Target, a PadR-family transcriptional regulator from Thermoprotei (possibly a single domain of it): MSDTKALERLRKKLTIENLWLYIIKIMMDEAKPLKAYDLKVKLRERFEINPPAVTVYTVIYRMNREGLLVKRVVKEETFYEPTNKGIEAFKQGVLFIEETLAKLKI

Starting nanobody (VHH): EVQLVESGGGLVQAGGSLRLSCAASGSIGSILWMGWYRQAPGKQRVVVASISDQGVPLYSNSVKGRFTISRDNAKNTVYLQMNSLKPEDTAVYYCWLWESAGGDYWGQGTQVTVSS

The two are predicted to dock like this:
Amino acid sequence: MSDTKALERLRKKLTIENLWLYIIKIMMDEAKPLKAYDLKVKLRERFEINPPAVTVYTVIYRMNREGLLVKRVVKEETFYEPTNKGIEAFKQGVLFIEETLAKLKI
Amino acid sequence: EVQLVESGGGLVQAGGSLRLSCAASGSIGSILWMGWYRQAPGKQRVVVASISDQGVPLYSNSVKGRFTISRDNAKNTVYLQMNSLKPEDTAVYYCWLWESAGGDYWGQGTQVTVSS
């Protein structure tokens, strides 16, 4: 069954347009620092989200500017980890989704 | 070479508490992350908790609210306070760290057994 345009928009809003949620989740679950490429691979493996690499870098850049993650350069390699602010934002985001779903359930 | 020495495991009744510690020694660069994994019999080793050098803790869902991870950067030591223990927490608990020069290091493991 093909999606309607409205459903396609919803899927994008909940996934690629809010990639930060999935990036924080991956970083929390891996319990070690990750490179941007690792995040791209994990997005596909765990969530079936396959954004272009440039999209992943753009989202990571915005997340860093907003203080949701920090970058660390070790031996010319760049690694990322979540901040307390990022983890809290993730928790609030999940709570919002949960509350919204509860209101929409038949 | 980095060596990790765990302590604090043992046998405890359900509902009880244990405190694990793990000290890192040897030729150590900057320790960016320290943490704990566990492996129950017949199962894969899974993350329990980790903590960054900036004090940001991460917990698996199965231990949130019951376990608290902390670290003492001056002593290169990580701690796991384990409260409200359940029989399903029974496992070998492995200390883990990642340091900037050499990557991942693992301890030998300490047995935690929670009896009903």
């Amino acid at each position: 069954m093909s999606d309607t345009k409205a459903l396609e928009r919803l899927r994008k809003k909940l996934t690629i347009e809010n990639l930060w949620l999935y990036i924080i989740k991956i970083m929390m679950d891996e319990a070690k620092p990750l490179k941007a490429y690792d995040l791209k691979v994990k997005l596909r493996e765990r969530f079936e989200i396959n954004p272009p690499a440039v999209t992943v870098y753009t989202v990571i850049y915005r997340m860093n500017r907003e203080g949701l993650l920090v970058k660390r350069v070790v031996k010319e390699e760049t690694f990322y980890e979540p901040t307390n602010k990022g983890i809290e934002a993730f928790k609030q985001g999940v709570l919002f989704i949960e509350e919204t779903l509860a209101k929409l359930k038949i | 070479e980095v060596q990790l020495v765990e302590s604090g495991g043992g046998l405890v009744q359900a509902g009880g508490s244990l405190r694990l510690s793990c000290a890192a020694s040897g030729s150590i660069g900057s320790i960016l992350w320290m943490g704990w994994y566990r492996q129950a019999p017949g199962k894969q080793r899974v993350v329990v908790a980790s903590i960054s050098d900036q004090g940001v803790p991460l917990y698996s869902n199965s231990v949130k609210g019951r376990f608290t991870i902390s670290r003492d950067n001056a002593k290169n030591t990580v701690y796991l306070q384990m409260n409200s223990l359940k029989p399903e927490d029974t496992a070998v608990y492995y200390c883990w760290l990642w340091e900037s020069a050499g990557g991942d290091y693992w301890g030998q493991g300490t047995q935690v057994t929670v009896s009903s």

The site comprises a helix end and loop around target Met28 to Pro33, strands bearing Arg72, Val74, Phe79, Glu81 and Pro82, and nearby Lys75 and Ile87. Binder Trp33 in CDR1 rests on target Pro33 and Glu81 and hydrogen-bonds to the latter. In CDR2, Asp53 forms a salt bridge with target Arg72, Leu58 lies against target Met28, Pro82 and Ile87, and Ser50 joins framework Val47 on target Ala31. In CDR3, Trp96 covers target Ala31 and Lys32, and Trp98 covers target Pro33 and Phe79.

Numbering runs sequentially along each chain and follows no antibody scheme. All structures and binding outcomes here are computed, not measured. Replacements are always in the binder, and the starting nanobody is the first lead.

The variant p.Ser50Phe/p.Val56Tyr is predicted to bind far worse. In the current lead, Ser50 sits against target Ala31, while Val56 grazes target Pro82, Thr83, Asn84 and Ile87. With two aromatic rings in their place, the complex has no reliable pose. Crowding is plausible, but neither replacement can be blamed separately.

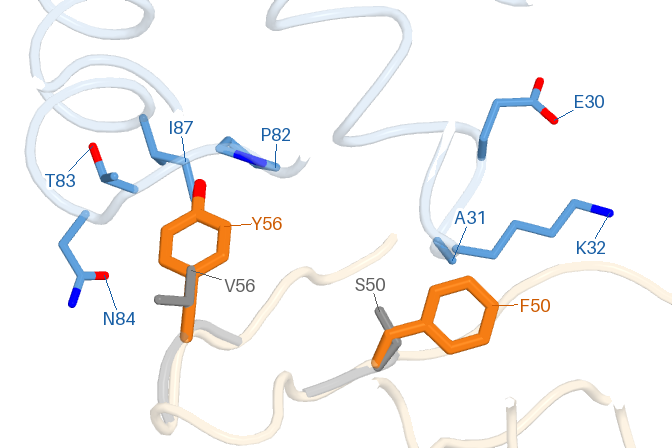
Close-up of p.Ser50Phe/p.Val56Tyr laid onto the earlier pose, with old side chains gray, new ones orange and target residues, including Ala31, Pro82 and Ile87, blue. Each close-up shows one of several predicted models, with close polar atoms joined by dashes; the description keeps to bonds found in a majority of the models.

With p.Ser50Leu/p.Ser100Tyr, predicted affinity decreases sharply. Binder Ser100 only brushes target Val74 and Lys75 in the lead, and the variant cannot be placed well enough to read new contacts. Like the previous variant, it enlarges binder position 50, which suggests that room beside target Ala31 is limited.

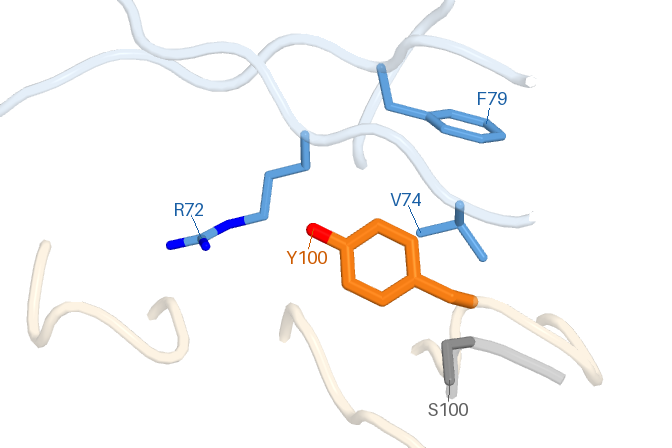
The p.Ser100Tyr replacement with target Arg72, Val74 and Phe79.

The pair p.Asp53His/p.Val56Trp is expected to hurt binding. Histidine lacks the negative charge that pairs binder Asp53 with target Arg72, and tryptophan adds bulk where valine made only light contact. Either could matter, and the variant's pose is too uncertain to tell.

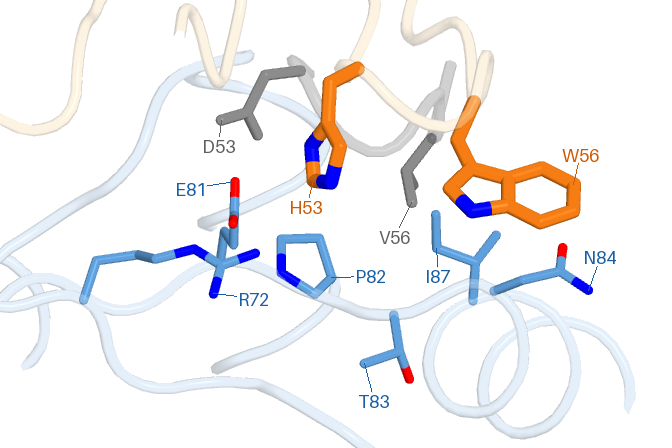
The p.Asp53His/p.Val56Trp replacements with target Arg72, Glu81, Pro82 and Ile87.

For p.Leu32Tyr/p.Ser50Gly, predicted binding is about unchanged. Tyr32 settles against target Arg72 and Val74, which leucine hardly reached, while Gly50 gives up most of the contact with target Ala31. A gain and a loss may cancel, or both may be minor. Shrinking position 50 is at least tolerated in this pairing, but the lead stays as it is.

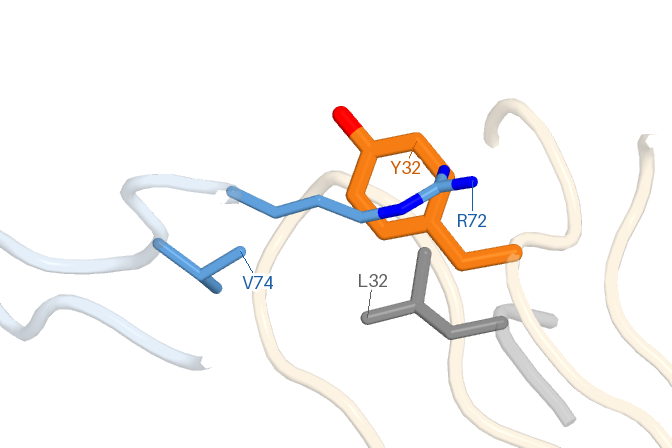
The p.Leu32Tyr replacement beside target Arg72 and Val74.

The variant p.Ser52Asn/p.Leu58Val is predicted to bind about as well as the current lead. Asn52 hydrogen-bonds to target Glu81, which serine only skimmed. The shorter Val58 keeps target Met28 and trades Pro82 and Ile87 for Ala31, while binder Leu32 gains contact with target Arg72. The rearrangement brings no clear net benefit and is not kept.

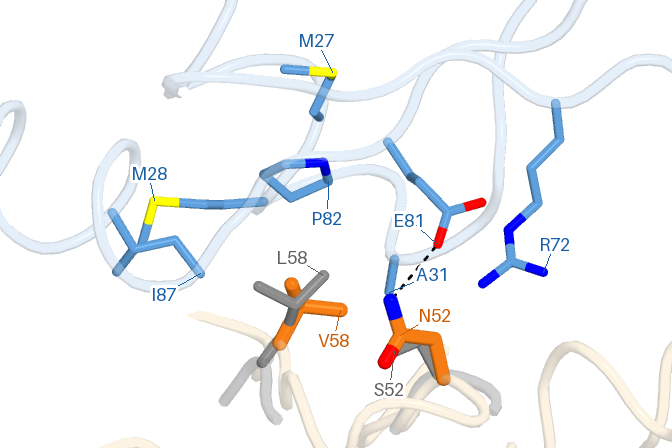
The p.Ser52Asn/p.Leu58Val replacements among target Met28, Ala31, Glu81, Pro82 and Ile87.

In CDR3, p.Ala101Gln/p.Gly102Gln is predicted to boost binding. Position 101 grazes target Lys75 both before and after, and Gln102 now does so too, where glycine had no steady contact. Such faint contacts do not explain the gain, though replacing a glycine might make the loop less floppy. Both glutamines pass into the new lead.

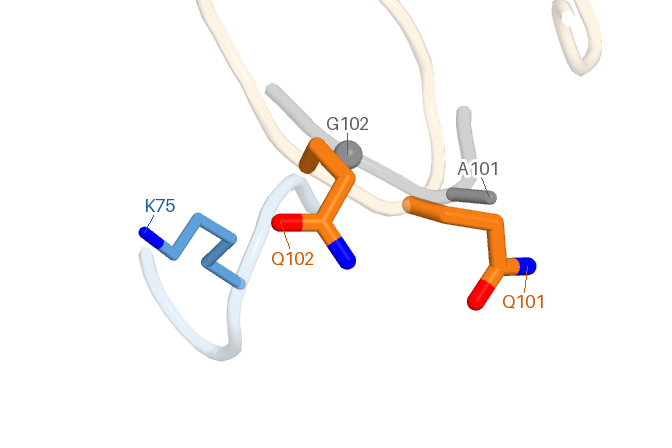
The p.Ala101Gln/p.Gly102Gln replacements near target Lys75, with the old binder laid onto the new pose.

With p.Trp33Met/p.Gly55Ser, predicted affinity increases greatly. Met33 still lies on target Pro33 and Glu81 but loses the hydrogen bond that tryptophan made. Position 55 has no lasting contact in either form. Elsewhere, binder Trp96 gains target Pro33 and binder Trp98 gains target Arg72, so the slimmer, flexible methionine may let the CDR3 rings settle more closely. An effect of Ser55 on loop shape is also possible, and both replacements are carried forward.

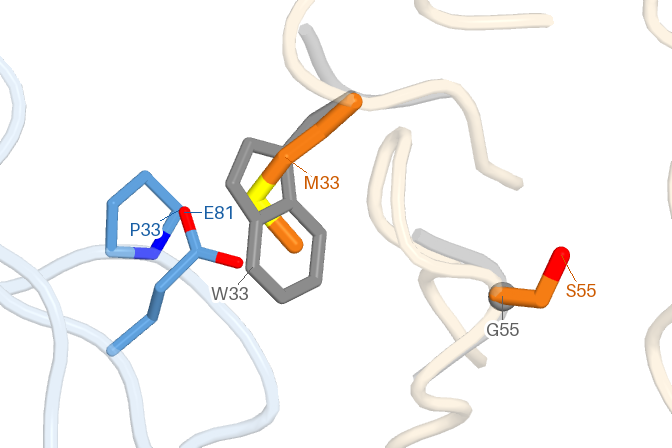
The p.Trp33Met/p.Gly55Ser replacements with target Pro33 and Glu81.

The triple p.Met33Trp/p.Gln54Arg/p.Trp98Val is expected to help binding. Trp98 had covered target Pro33, Arg72, Val74 and Phe79, whereas Val98 keeps only Val74. The restored Trp33 takes over that whole patch, in addition to lying against target Glu81 and hydrogen-bonding to it again. This suggests that the two tryptophans were competing for one surface.

Binder Ser100 also gains a backbone-to-backbone hydrogen bond with target Lys75, and Leu58 reaches target Lys32. Arg54, replacing a glutamine with no steady contact, comes close to the like-charged target Arg72, and Asp53 similarly approaches target Glu81. Arg54 may therefore be merely tolerated, but all three replacements enter the current lead.

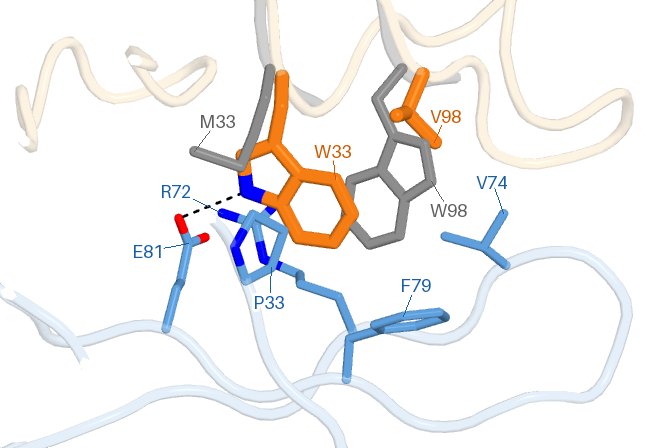
The p.Met33Trp/p.Trp98Val replacements with target Pro33, Arg72, Val74, Phe79 and Glu81.

In CDR2, p.Ser52His/p.Leu58Met is predicted to diminish binding severely. In the lead, Ser52 lightly touches target Glu81, and Leu58 fits against target Ala31, Lys32 and Pro82. No trustworthy pose emerges for the variant. The histidine ring may be too large here, or methionine may fit less well than branched leucine.

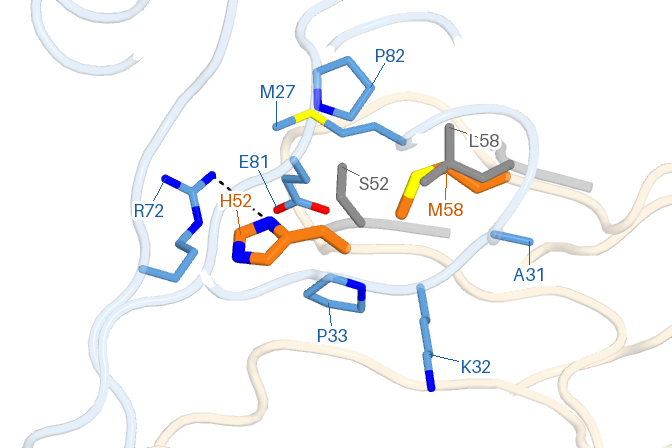
The p.Ser52His/p.Leu58Met replacements with target Ala31, Lys32, Glu81 and Pro82.

Predicted affinity holds roughly steady with p.Gly29Ser/p.Gln101Ala. Binder position 29 has no stable target contact either way, and alanine at 101 brushes target Lys75 much as glutamine did. The backbone bond between binder Ser100 and target Lys75 disappears without evident cost, so neither it nor Gln101 looks essential. The lead is unchanged.

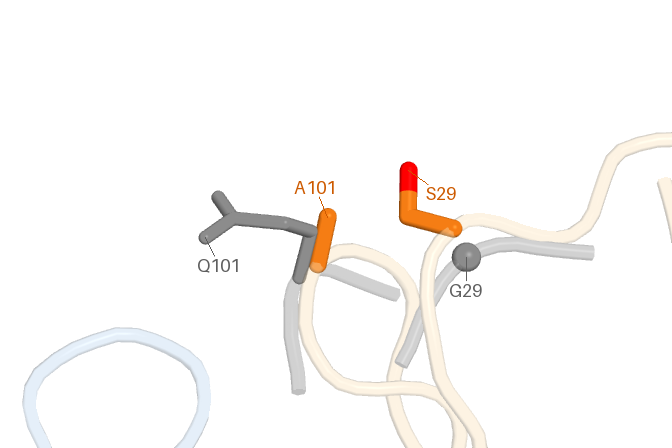
The p.Gly29Ser/p.Gln101Ala replacements, with no target residue close enough to be drawn.

The variant p.Tyr59Arg/p.Glu99Gln/p.Ser100Arg is predicted to bind worse. Position 59 stays in marginal contact with target Met28, Asp29 and Ala31, as does position 99 with target Val74. Arg100 preserves the backbone bond to target Lys75 but brings a positive charge near target Arg72. All three replacements make the binder more positive, so repulsion from this basic part of the site is a reasonable inference.

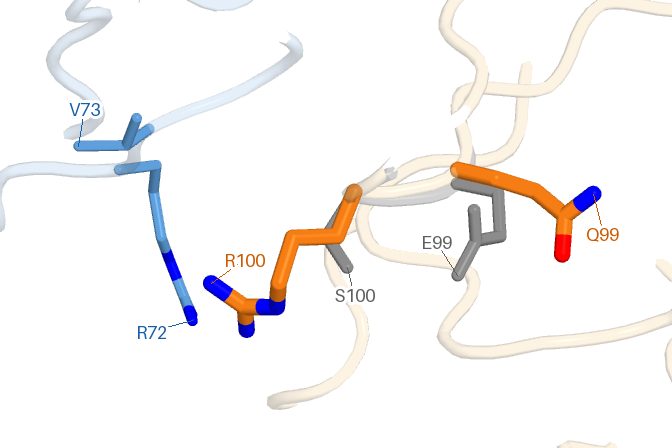
The p.Glu99Gln/p.Ser100Arg replacements near target Arg72 and Val73.

With p.Pro57Ala/p.Gln101Ala, little change in binding is expected. Neither proline nor alanine at 57 engages the target steadily, and position 101 remains at the fringe of target Lys75. Binder Leu58 loses its contact with target Lys32, apparently at little cost. Gln101 again seems dispensable, and the variant is not adopted.

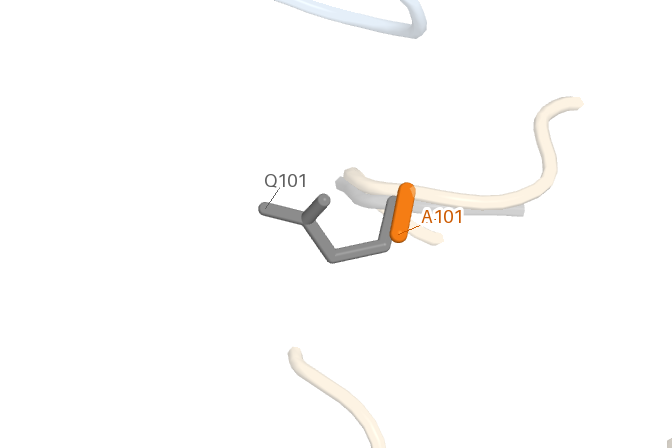
The p.Gln101Ala replacement, with no target residue within drawing distance.

For p.Ser52Ala/p.Asp53Asn/p.Tyr59Leu, predicted affinity decreases. Positions 52 and 59 make only glancing contacts before and after. At 53, the salt bridge to target Arg72 gives way to a hydrogen bond involving backbone, and binder Trp33 loses both its packing and its hydrogen bond with target Glu81.

New hydrogen bonds link binder Tyr37 to target Lys32, Ser55 to target Glu81, and the Ser50 backbone to that of target Ala31. The like-charge pairings at binder positions 53 and 54 also vanish. These gains do not compensate, which suggests that the salt bridge and the seating of Trp33 matter more.

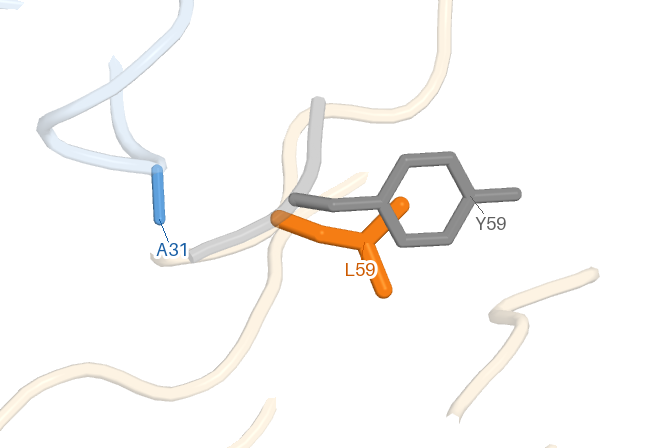
The p.Tyr59Leu replacement beside target Ala31.

The triple p.Ser50Tyr/p.Ser52Tyr/p.Leu58Val is expected to hurt binding badly. In the current lead, Ser50 hydrogen-bonds to the backbone of target Ala31, and Ser52 sits at the edge of target Glu81. The variant has no dependable pose. Since Val58 was tolerated in an earlier background, the two bulky tyrosines are the likelier cause.

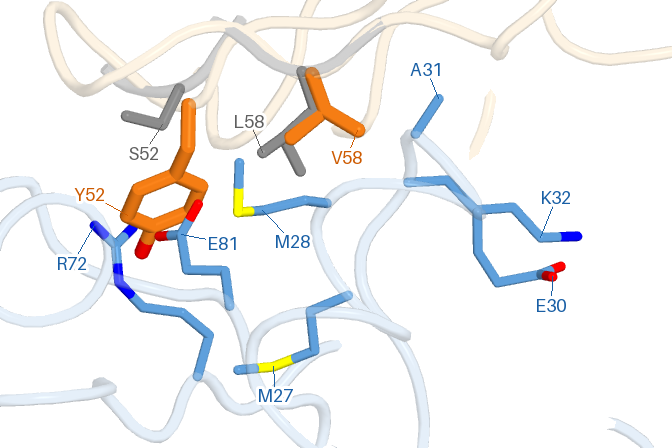
The p.Ser52Tyr/p.Leu58Val replacements laid onto the earlier pose, with target Met28, Ala31, Lys32, Arg72 and Glu81.

The pair p.Trp33Tyr/p.Gln102Gly is predicted to bind much worse. Tyr33 retains target Pro33 and Glu81, hydrogen bond included, but its smaller ring no longer covers Arg72, Val74 or Phe79. Gly102 skims target Val74 and Lys75, and the Ser100 backbone bond is lost. With only valine at binder position 98, reduced cover of the strands is a likely reason, though a more flexible CDR3 could contribute.

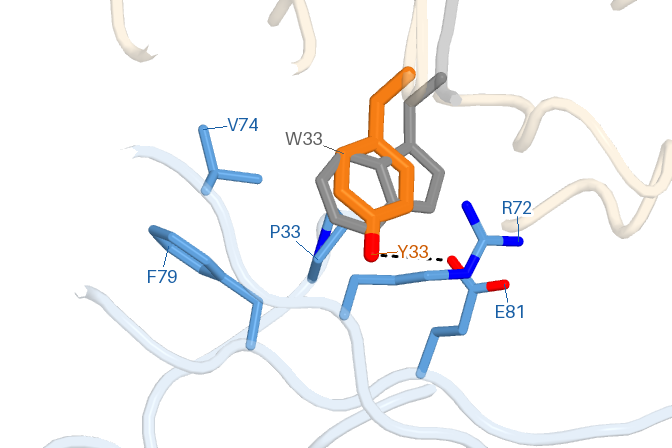
The p.Trp33Tyr replacement with target Pro33, Arg72, Val74, Phe79 and Glu81.

With p.Leu58His/p.Gln101Arg, predicted affinity decreases steeply. His58 still meets target Ala31 and Pro82 but loses Lys32, and Arg101 makes only slight contact with target Lys75. Losing the Lys32 contact cost little before, so the more probable causes are a polar ring on a nonpolar patch, added positive charge near a lysine, or both.

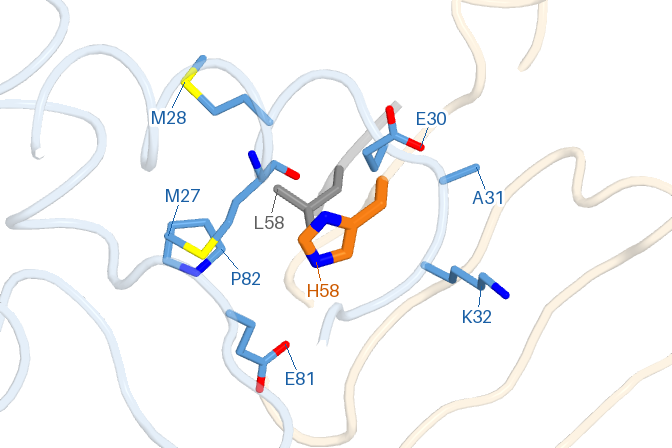
The p.Leu58His replacement among target Met28, Ala31, Lys32 and Pro82.

The variant p.Ser50Asn/p.Asp53Thr/p.Leu58Pro is predicted to diminish binding greatly. It enlarges the residue beside target Ala31, removes the charge that pairs with target Arg72, and puts a backbone-constraining proline where leucine met target Ala31, Lys32 and Pro82. Without a credible pose, these effects cannot be separated.

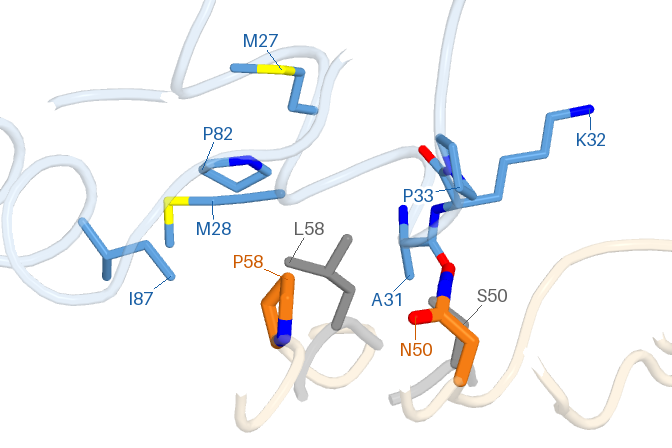
The p.Ser50Asn/p.Leu58Pro replacements with target Met28, Ala31, Lys32, Pro33 and Pro82.

The best design overall is the lead established by p.Met33Trp/p.Gln54Arg/p.Trp98Val: EVQLVESGGGLVQAGGSLRLSCAASGSIGSILWMGWYRQAPGKQRVVVASISDRSVPLYSNSVKGRFTISRDNAKNTVYLQMNSLKPEDTAVYYCWLVESQQGDYWGQGTQVTVSS

Its net change from the start is p.Gln54Arg/p.Gly55Ser/p.Trp98Val/p.Ala101Gln/p.Gly102Gln. It is predicted to bind far better than the starting nanobody, with a confidently modelled interface. Supporting contacts include binder Leu32 on target Arg72, Val47 on target Ala31, and a salt bridge to target Asp29 from framework Lys64, which also lies near the like-charged target Lys25.

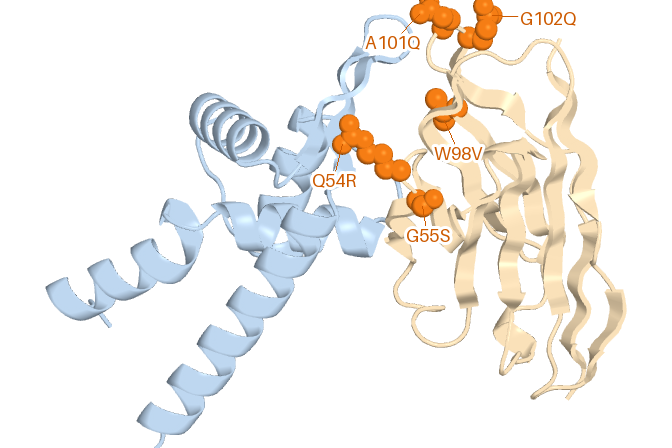
The whole final complex, with the target pale blue, the binder pale orange and side chains that differ from the start as orange spheres.

Against this target, the predictions favor one broad aromatic side chain over target Pro33, Arg72, Val74 and Phe79. The best arrangement seen is binder Trp33, hydrogen-bonded to target Glu81, with a compact valine at 98. In CDR2, they favor a small residue such as serine at 50 against target Ala31, aspartate at 53 to pair with target Arg72, and a branched nonpolar residue such as leucine at 58 by target Ala31 and Pro82. Glutamine at binder position 102 appears preferable to glycine, while positions 29, 57 and 101 accept the small residues tried.

The predictions disfavor larger side chains at binder position 50, rings at 52 and possibly 56, loss of the charge at 53, and histidine, proline or perhaps methionine at 58. They also argue against tyrosine at 33 when 98 is small, and against extra positive charge in CDR3 near target Arg72 and Lys75. Because every variant combines replacements, these preferences are inferences from the overall pattern.